# Side-chain replacements in a minibinder against FliL

The target is the flagellar protein FliL from Alphaproteobacteria.

Target sequence: MEEAEAAKASEDNSSKKKVSKETPEQENFVTIYYEFPGTFTTNLRGSRKMLQVGIGVSTQYDDTVMINVESHELALRSTILGVLSEFAEEDIQGTNGKAALASALKEGINNKLILLENFGGIEEVLFTSFVLN

Starting binder sequence: SRFLSNVINYIQLLPIIREEIENNIKILREAIAALEEVERNGGGEEAEEEIRRLRRRIRRIKRRIKDAIRFYGEQQVKLRENVRELIEEIRRNQ

A model of the two together, with the target as the first chain:
């Protein structure tokens, strides 16, 4: 009985890997977070200013989504930098600008995860720091 | 200043995370109610297996809520640090 309980975390990962369906289960609905290590720094399009942001992501699917995010961190970091570099300073002004950037990041991250794992699952992109120099 | 930018960021961010934590707690309460219903009405091996499944689900939800609260707290710490730096920056420029 204690062995079965001690193996629960690994069984969850094993169950996802062993099931023929690779799609994370939607029935969880509880939001979980992952924060990318460090910050992302890029020049804004047509500006002398640099944008430096910390980025977190959320999902309402199971842990598989965040395992995928962590496993592909370098590819996702490259994707994130690409998305950030396409924005001009005026594009990120105010609440609407930050929301547009977050939406573009969500789309970019999900598209990359779909390419790599056949599933995205990121619900929101959150800024855990936001500095414009 | 960079500190003001971050302060504004956390003021916007914290309510969003708080709302999600509150939603997660609602989901937990619904899961606990489902377990209690099976415990009242259940019998036999199928009911016992469902109880075990629901207990595992509830434990996972509780862990996820704890992690979300920790994430919220981490952002609160960042807010406090950036406010302190902002005040020091203002004093330096006077």
């Amino acid at each position: 009985m204690e062995e079965a309980e001690a193996a629960k975390a690994s069984e969850d990962n094993s169950s996802k890997k062993k099931v023929s369906k690779e799609t994370p289960e939607q029935e969880n609905f509880v939001t979980i977070y992952y924060e990318f290590p460090g910050t992302f720094t890029t020049n804004l399009r047509g500006s002398r200013k640099m944008l430096q942001v910390g980025i977190g992501v959320s999902t309402q699917y199971d842990d598989t989504v965040m395992i995928n995010v962590e496993s592909h961190e370098l590819a996702l970091r490259s994707t994130i930098l690409g998305v950030l570099s396409e924005f001009a300073e005026e594009d990120i002004q105010g609440t609407n600008g930050k929301a547009a950037l977050a939406s573009a990041l969500k789309e970019g991250i999900n598209n990359k995860l779909i390419l790599l794992e056949n599933f995205g699952g990121i619900e929101e992109v959150l800024f855990t720091s936001f500095v414009l120099n | 200043s960079r500190f003001l930018s971050n302060v504004i960021n956390y003021i916007q961010l914290l309510p969003i995370i708080r709302e999600e934590i509150e939603n997660n707690i609602k989901i937990l309460r619904e899961a606990i109610a489902a377990l209690e219903e099976v415990e009242r009405n259940g019998g036999g091996e199928e009911a016992e297996e469902e109880i075990r499944r629901l207990r595992r689900r509830i434990r996972r939800i509780k862990r996820r809520i704890k992690d979300a609260i920790r994430f919220y707290g981490e952002q609160q710490v960042k807010l406090r640090e950036n406010v302190r730096e902002l005040i020091e920056e203002i004093r330096r420029n006077q």

All structures and outcomes here come from computational predictions of the interface, not from measurements.

## Candidate 1

The binder's leucine 13, in helix 1, rests against FliL's strand residue Leu126 and is changed to asparagine. In the prediction, this renders the binder far less sticky toward the target. No reliable binding arrangement emerges, probably because a polar amide makes a poor partner for a hydrophobic leucine. The starting design remains the parent sequence.

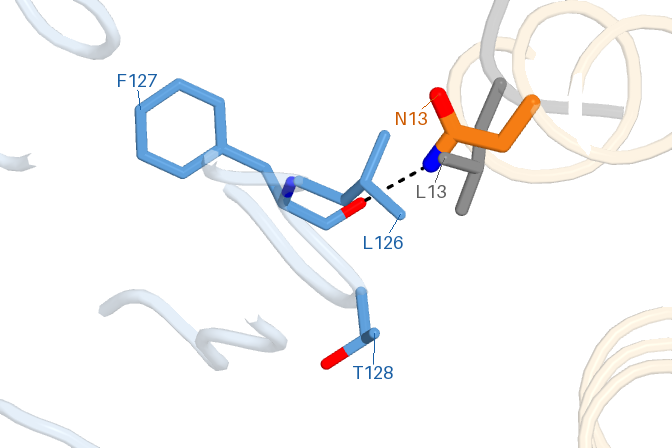
Leucine 13 to asparagine, with the old side chain in gray, the new one in orange, and FliL's Leu126, Phe127 and Thr128 in blue. The close-ups each come from a single predicted structure, whose polar contacts are dashed; the description keeps to bonds found in a majority of the models.

## Candidate 2

Arginine 64 to tyrosine alters a helix 2 residue that lies across FliL's Val30 and Ile32 and forms a salt bridge with its Asp63. According to the structural model, the replacement greatly decreases binding. The binder can no longer be placed with confidence. Tyrosine offers hydrophobic surface, but likely cannot stand in for a flexible chain with a positive tip.

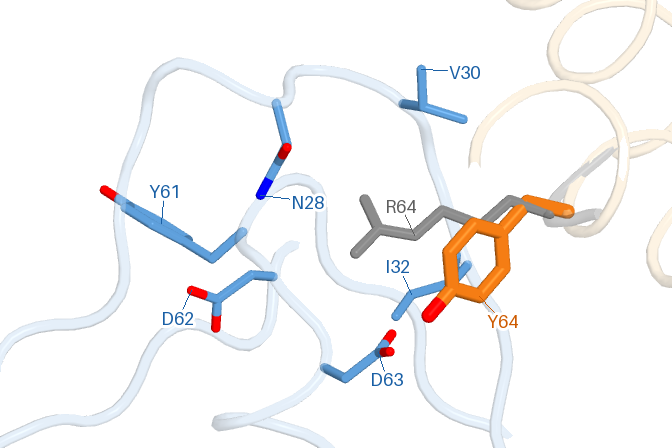
Arginine 64 to tyrosine, laid onto the parent's pose, near FliL's Val30, Ile32 and Asp63.

## Candidate 3

Farther along helix 2, lysine 78 to serine replaces the salt-bridge partner of FliL's Glu35. In terms of predicted binding, this candidate is far inferior to the parent sequence. Its position on the target becomes uncertain, plausibly because a short, neutral serine cannot maintain the charge pair.

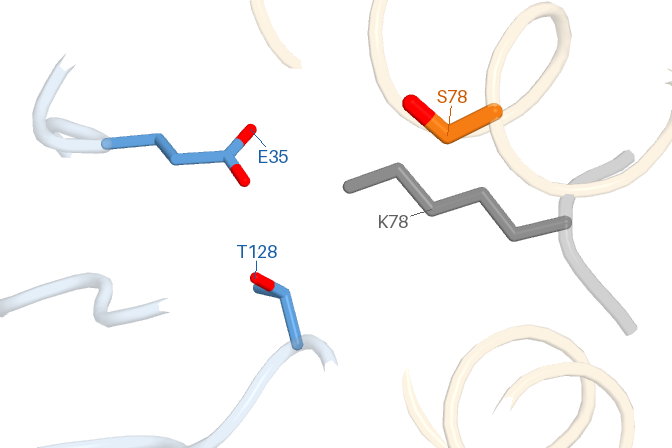
Lysine 78 to serine, with FliL's Glu35 and Thr128.

## Candidate 4

Isoleucine 27 to methionine changes the spot where helix 1 meets FliL's loop residues Phe29 and Val30. Relative to the parent sequence, the result is predicted to be a much poorer binder. No well-defined complex appears. Both residues are hydrophobic, so the compact, branched shape of isoleucine may be what suits this loop.

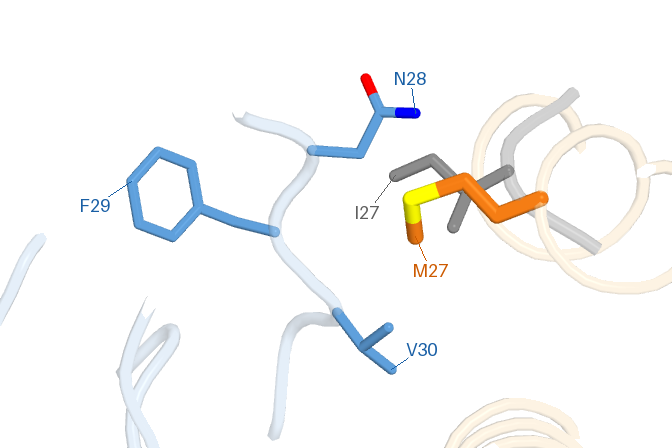
Isoleucine 27 to methionine, beside FliL's Phe29 and Val30.

## Candidate 5

Lysine 78 to threonine returns to the binder position that pairs with FliL's Glu35. The replacement leaves the modelled binder much less sticky toward the target, with no dependable docking. Threonine is a little larger than serine, but it too lacks the reach and charge that the glutamate seems to require.

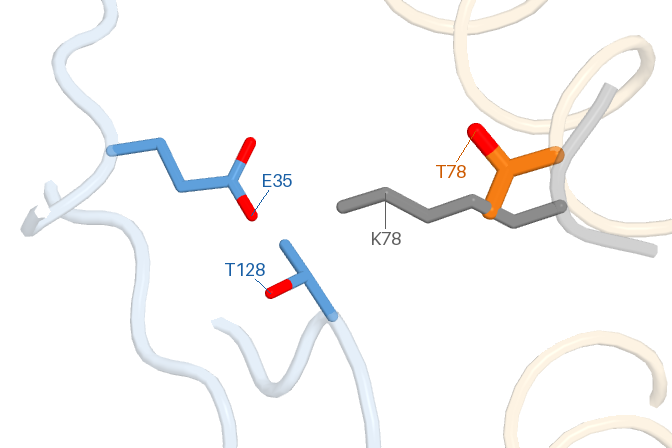
Lysine 78 to threonine, with FliL's Glu35 and Thr128.

## Candidate 6

Asparagine 9 to isoleucine affects a helix 1 residue that hydrogen-bonds to FliL's Lys98 and the backbone of its Phe127, while touching the target's Phe127 and Phe130. The model indicates a large decrease in binding and yields no trustworthy pose. A hydrophobic side chain might seem at home near phenylalanines, but it apparently cannot make up for the amide's hydrogen bonds.

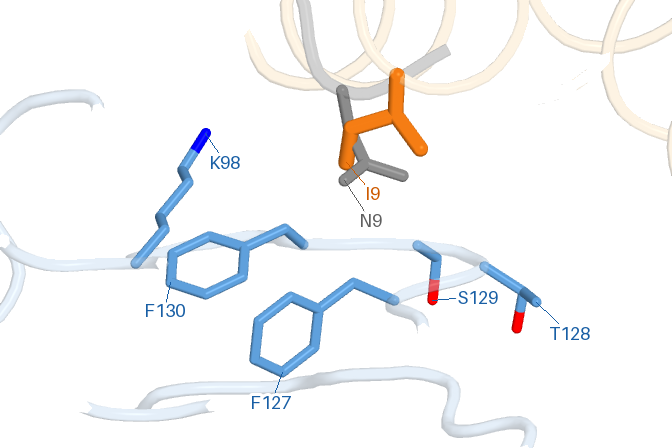
Asparagine 9 to isoleucine, near FliL's Lys98, Phe127 and Phe130.

## Candidate 7

Asparagine 9 to tyrosine replaces the same amide, the partner of FliL's Lys98, Phe127 and Phe130. For binding the target, this candidate is expected to be greatly inferior to the parent sequence. Its placement is unresolved. Tyrosine can hydrogen-bond, but its hydroxyl sits much farther out, which suggests that this site needs polar groups at asparagine's short reach.

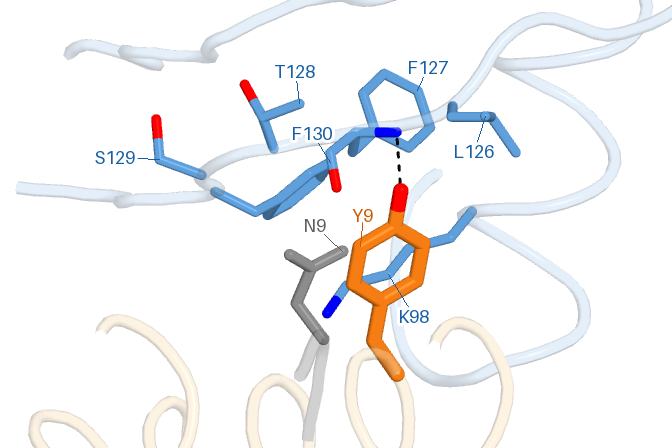
Asparagine 9 to tyrosine, near FliL's Lys98, Phe127 and Phe130.

## Candidate 8

One turn earlier in helix 1, serine 5 to isoleucine changes a residue that hydrogen-bonds to the backbone of FliL's Phe130. Compared with the parent sequence, this makes a far poorer binder in the prediction. No convincing complex forms. Isoleucine has no hydroxyl, and its bulk may also hold the helix away from the target strand.

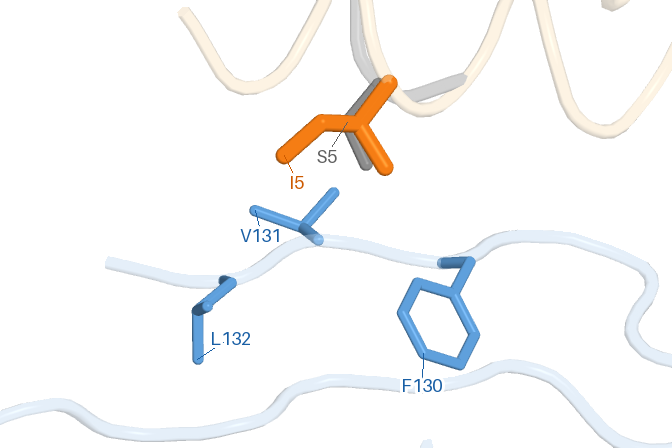
Serine 5 to isoleucine, laid onto the parent's pose, beside FliL's Phe130, Val131 and Leu132.

## Candidate 9

Next door, asparagine 6 to methionine replaces a residue that leans on FliL's Ser129 and also hydrogen-bonds to the backbone of its Phe130. As computed, the binder becomes far less sticky and has no clear seat on the target. The likely cause is that methionine cannot reproduce the amide's bond to the strand.

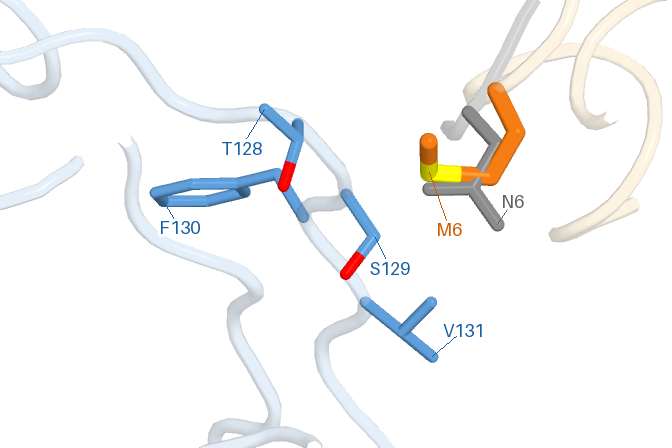
Asparagine 6 to methionine, with FliL's Ser129 and Phe130.

## Candidate 10

Arginine 64 to valine revisits the binder residue spanning FliL's Val30, Ile32 and Asp63. According to the model, binding falls sharply, and the binder's orientation is left in doubt. With a small aliphatic residue faring like a large aromatic one, arginine's combination of length and charge appears to be what counts.

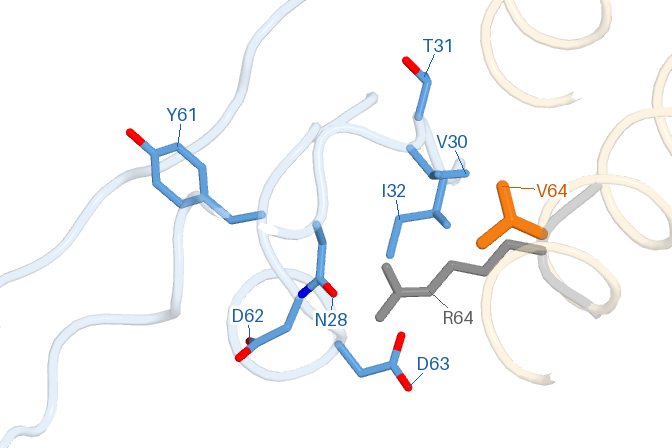
Arginine 64 to valine, laid onto the parent's pose, near FliL's Val30, Ile32 and Asp63.

## Candidate 11

At the start of helix 1, arginine 2 to valine changes the side chain lying against FliL's Val131. In predicted binding, this candidate is inferior to the parent sequence. Valine still touches that residue, but the binder's Asn6 loses its contact with FliL's Ser129. Perhaps the shorter side chain alters how this end of the helix settles.

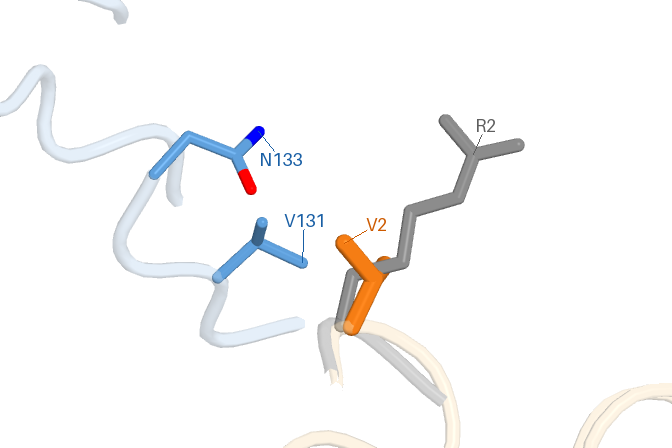
Arginine 2 to valine, with FliL's Val131 and Asn133.

## Candidate 12

Glutamine 12 to lysine replaces a helix 1 residue that hydrogen-bonds to FliL's Lys98. Against the parent sequence, still the starting design, this is expected to be a much poorer binder. The prediction cannot position it reliably. Lysine cannot accept a hydrogen bond from another lysine, and their positive charges probably repel.

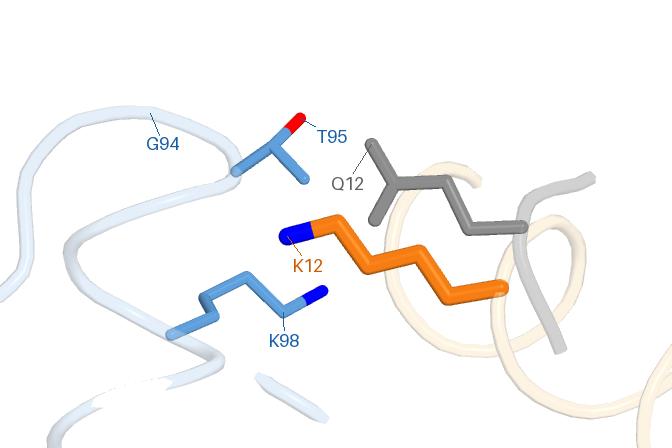
Glutamine 12 to lysine, laid onto the parent's pose, near FliL's Thr95 and Lys98.

## Candidate 13

Glutamate 20 to lysine reverses the charge of a helix 1 residue that hydrogen-bonds to FliL's Thr31. In the prediction, this renders the binder far stickier toward the target. The lysine lies against that threonine and forms a salt bridge with FliL's Glu123. With the target's Glu124 also nearby, a positive charge likely suits this acidic patch better than a negative one. This candidate becomes the parent sequence.

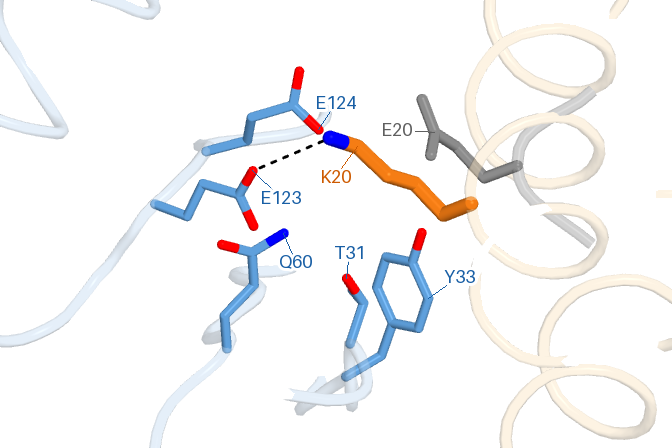
Glutamate 20 to lysine, with FliL's Thr31, Glu123 and Glu124.

## Candidate 14

On the new parent, lysine 78 to histidine again replaces the salt-bridge partner of FliL's Glu35. The structural model shows a steep decrease in binding, with no credible docked arrangement. Histidine is shorter than lysine and mostly uncharged at neutral pH, so a lost salt bridge would explain this result along with those for serine and threonine.

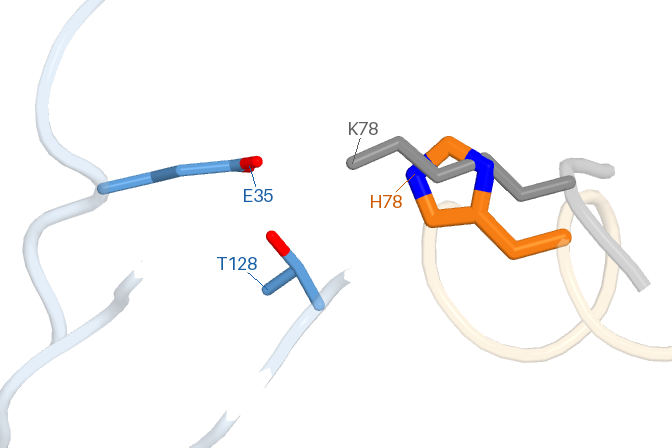
Lysine 78 to histidine, with FliL's Glu35 and Thr128.

## Candidate 15

Aspartate 67 to asparagine neutralizes a helix 2 residue that has no consistent contact with FliL. In terms of modelled binding, this makes the binder superior to the parent sequence. Asparagine settles against FliL's Ile32 and hydrogen-bonds to the backbone of its Tyr33, while the binder's Phe71 gains contact with the target's Leu126. The amide probably helps because it can donate a hydrogen bond and costs less to bury than a carboxylate. It is carried forward with Lys20 in the parent sequence.

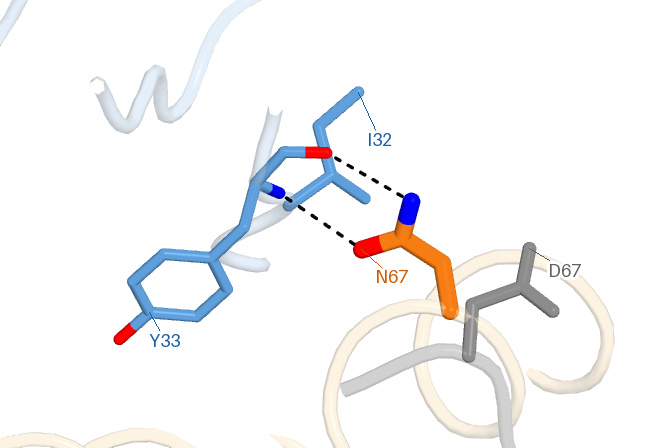
Aspartate 67 to asparagine, beside FliL's Ile32 and Tyr33.

## Candidate 16

Phenylalanine 71 to methionine changes a helix 2 residue nestled against FliL's Tyr33, Leu126 and Thr128. Relative to the parent sequence, the computed result is a far poorer binder. On the target, methionine keeps Tyr33 and picks up Glu35, but lets go of Leu126 and Thr128. The broad, rigid ring seems to bridge these strands in a way that a flexible chain does not.

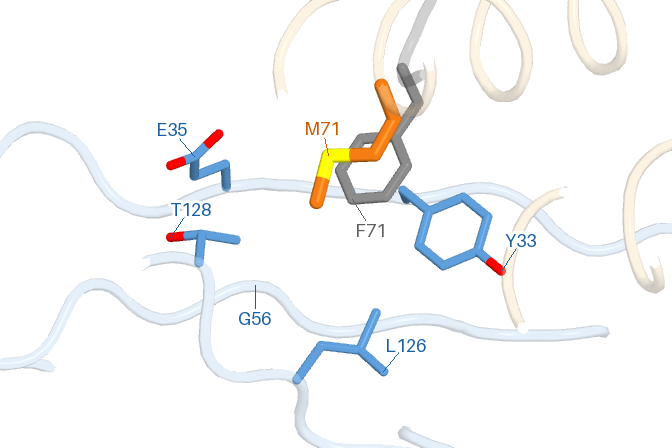
Phenylalanine 71 to methionine, among FliL's Tyr33, Glu35, Leu126 and Thr128.

## Candidate 17

Asparagine 24 to tryptophan replaces a helix 1 residue that touches FliL's Val30 and hydrogen-bonds to the backbone of its Thr31. The binder is predicted to become much less sticky toward the target.

Tryptophan spreads over FliL's Phe29, Val30, Thr31 and Tyr33, and the backbone hydrogen bond moves to Phe29. The binder's Lys20 gains a salt bridge with FliL's Glu124 but leaves its Thr31. Meanwhile, the binder's Ile27 loses the target's Val30, and the binder's Arg64 loses its salt bridge to the target's Asp63. The large ring appears to win its contacts at its neighbors' expense.

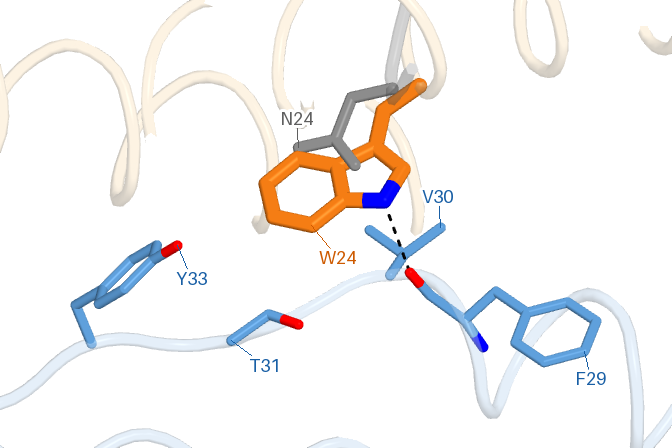
Asparagine 24 to tryptophan, with FliL's Phe29, Val30, Thr31 and Tyr33.

## Candidate 18

Leucine 13 to valine shortens the binder side chain resting on FliL's Leu126. According to the structural model, binding is essentially unaffected. Valine only grazes the target's Leu126 and Phe127, and the binder's Phe71 also loses Leu126. However, the binder's Ile16 now reaches that leucine, its Asn9 touches FliL's Phe130, and its Gln12 hydrogen-bonds to FliL's Lys98. These gains may offset the losses, suggesting that a smaller residue is tolerated if, unlike asparagine, it is hydrophobic. The replacement is not carried forward.

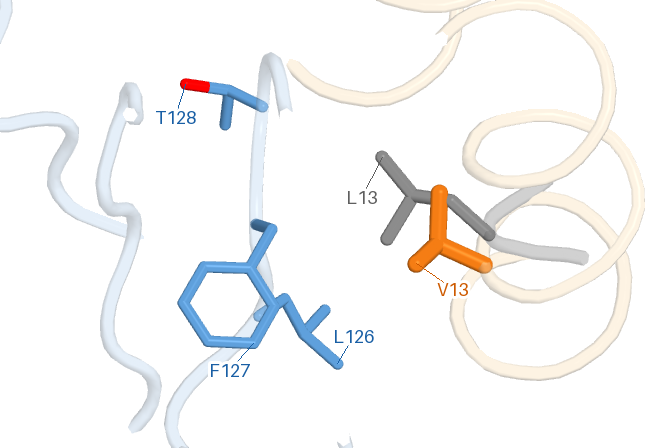
Leucine 13 to valine, near FliL's Leu126, Phe127 and Thr128.

## The final design and what FliL wants

The best design is candidate 15, which combines glutamate 20 to lysine with aspartate 67 to asparagine. Its interface is modelled with confidence, and it is predicted to bind far better than the starting design.

Final binder sequence: SRFLSNVINYIQLLPIIREKIENNIKILREAIAALEEVERNGGGEEAEEEIRRLRRRIRRIKRRIKNAIRFYGEQQVKLRENVRELIEEIRRNQ

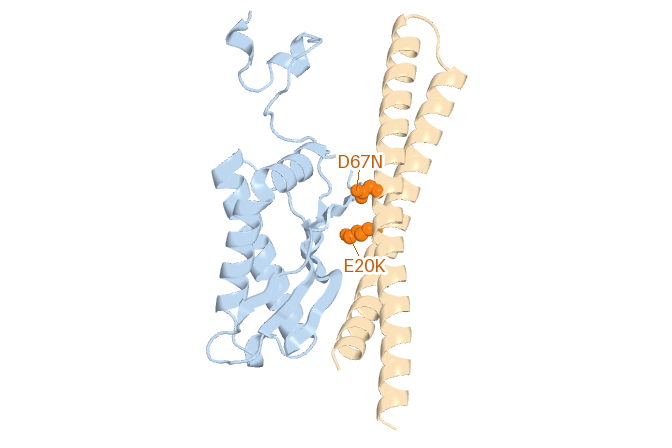
The whole final complex, with FliL in pale blue, the binder in pale orange, and the side chains that differ from the start as orange spheres.

The predictions favor short polar side chains wherever the binder meets FliL's backbone. The binder's Ser5, Asn6 and Asn9 bond to the target strand running from Phe127 to Phe130, while its Asn24 and Asn67 bond to FliL's Thr31 and Tyr33. Alongside these, the preferred binder has hydrophobic residues of particular shapes: leucine or valine at 13, isoleucine at 27 and phenylalanine at 71.

Long, positive side chains are favored opposite FliL's acidic residues, with the binder's Arg64 facing the target's Asp63 and its Lys78 facing the target's Glu35. Lysine is also preferred at binder position 20, although its salt bridge to FliL's Glu123 does not persist in the final model, so the benefit may lie in general charge complementarity. At binder position 2, arginine does better than valine.

The predictions argue against removing those positive charges, placing a lysine opposite FliL's Lys98, or keeping acidic residues at binder positions 20 and 67. They also disfavor trading a small hydrogen-bonding residue for a bulky hydrophobic one, even when the larger side chain touches more of the target.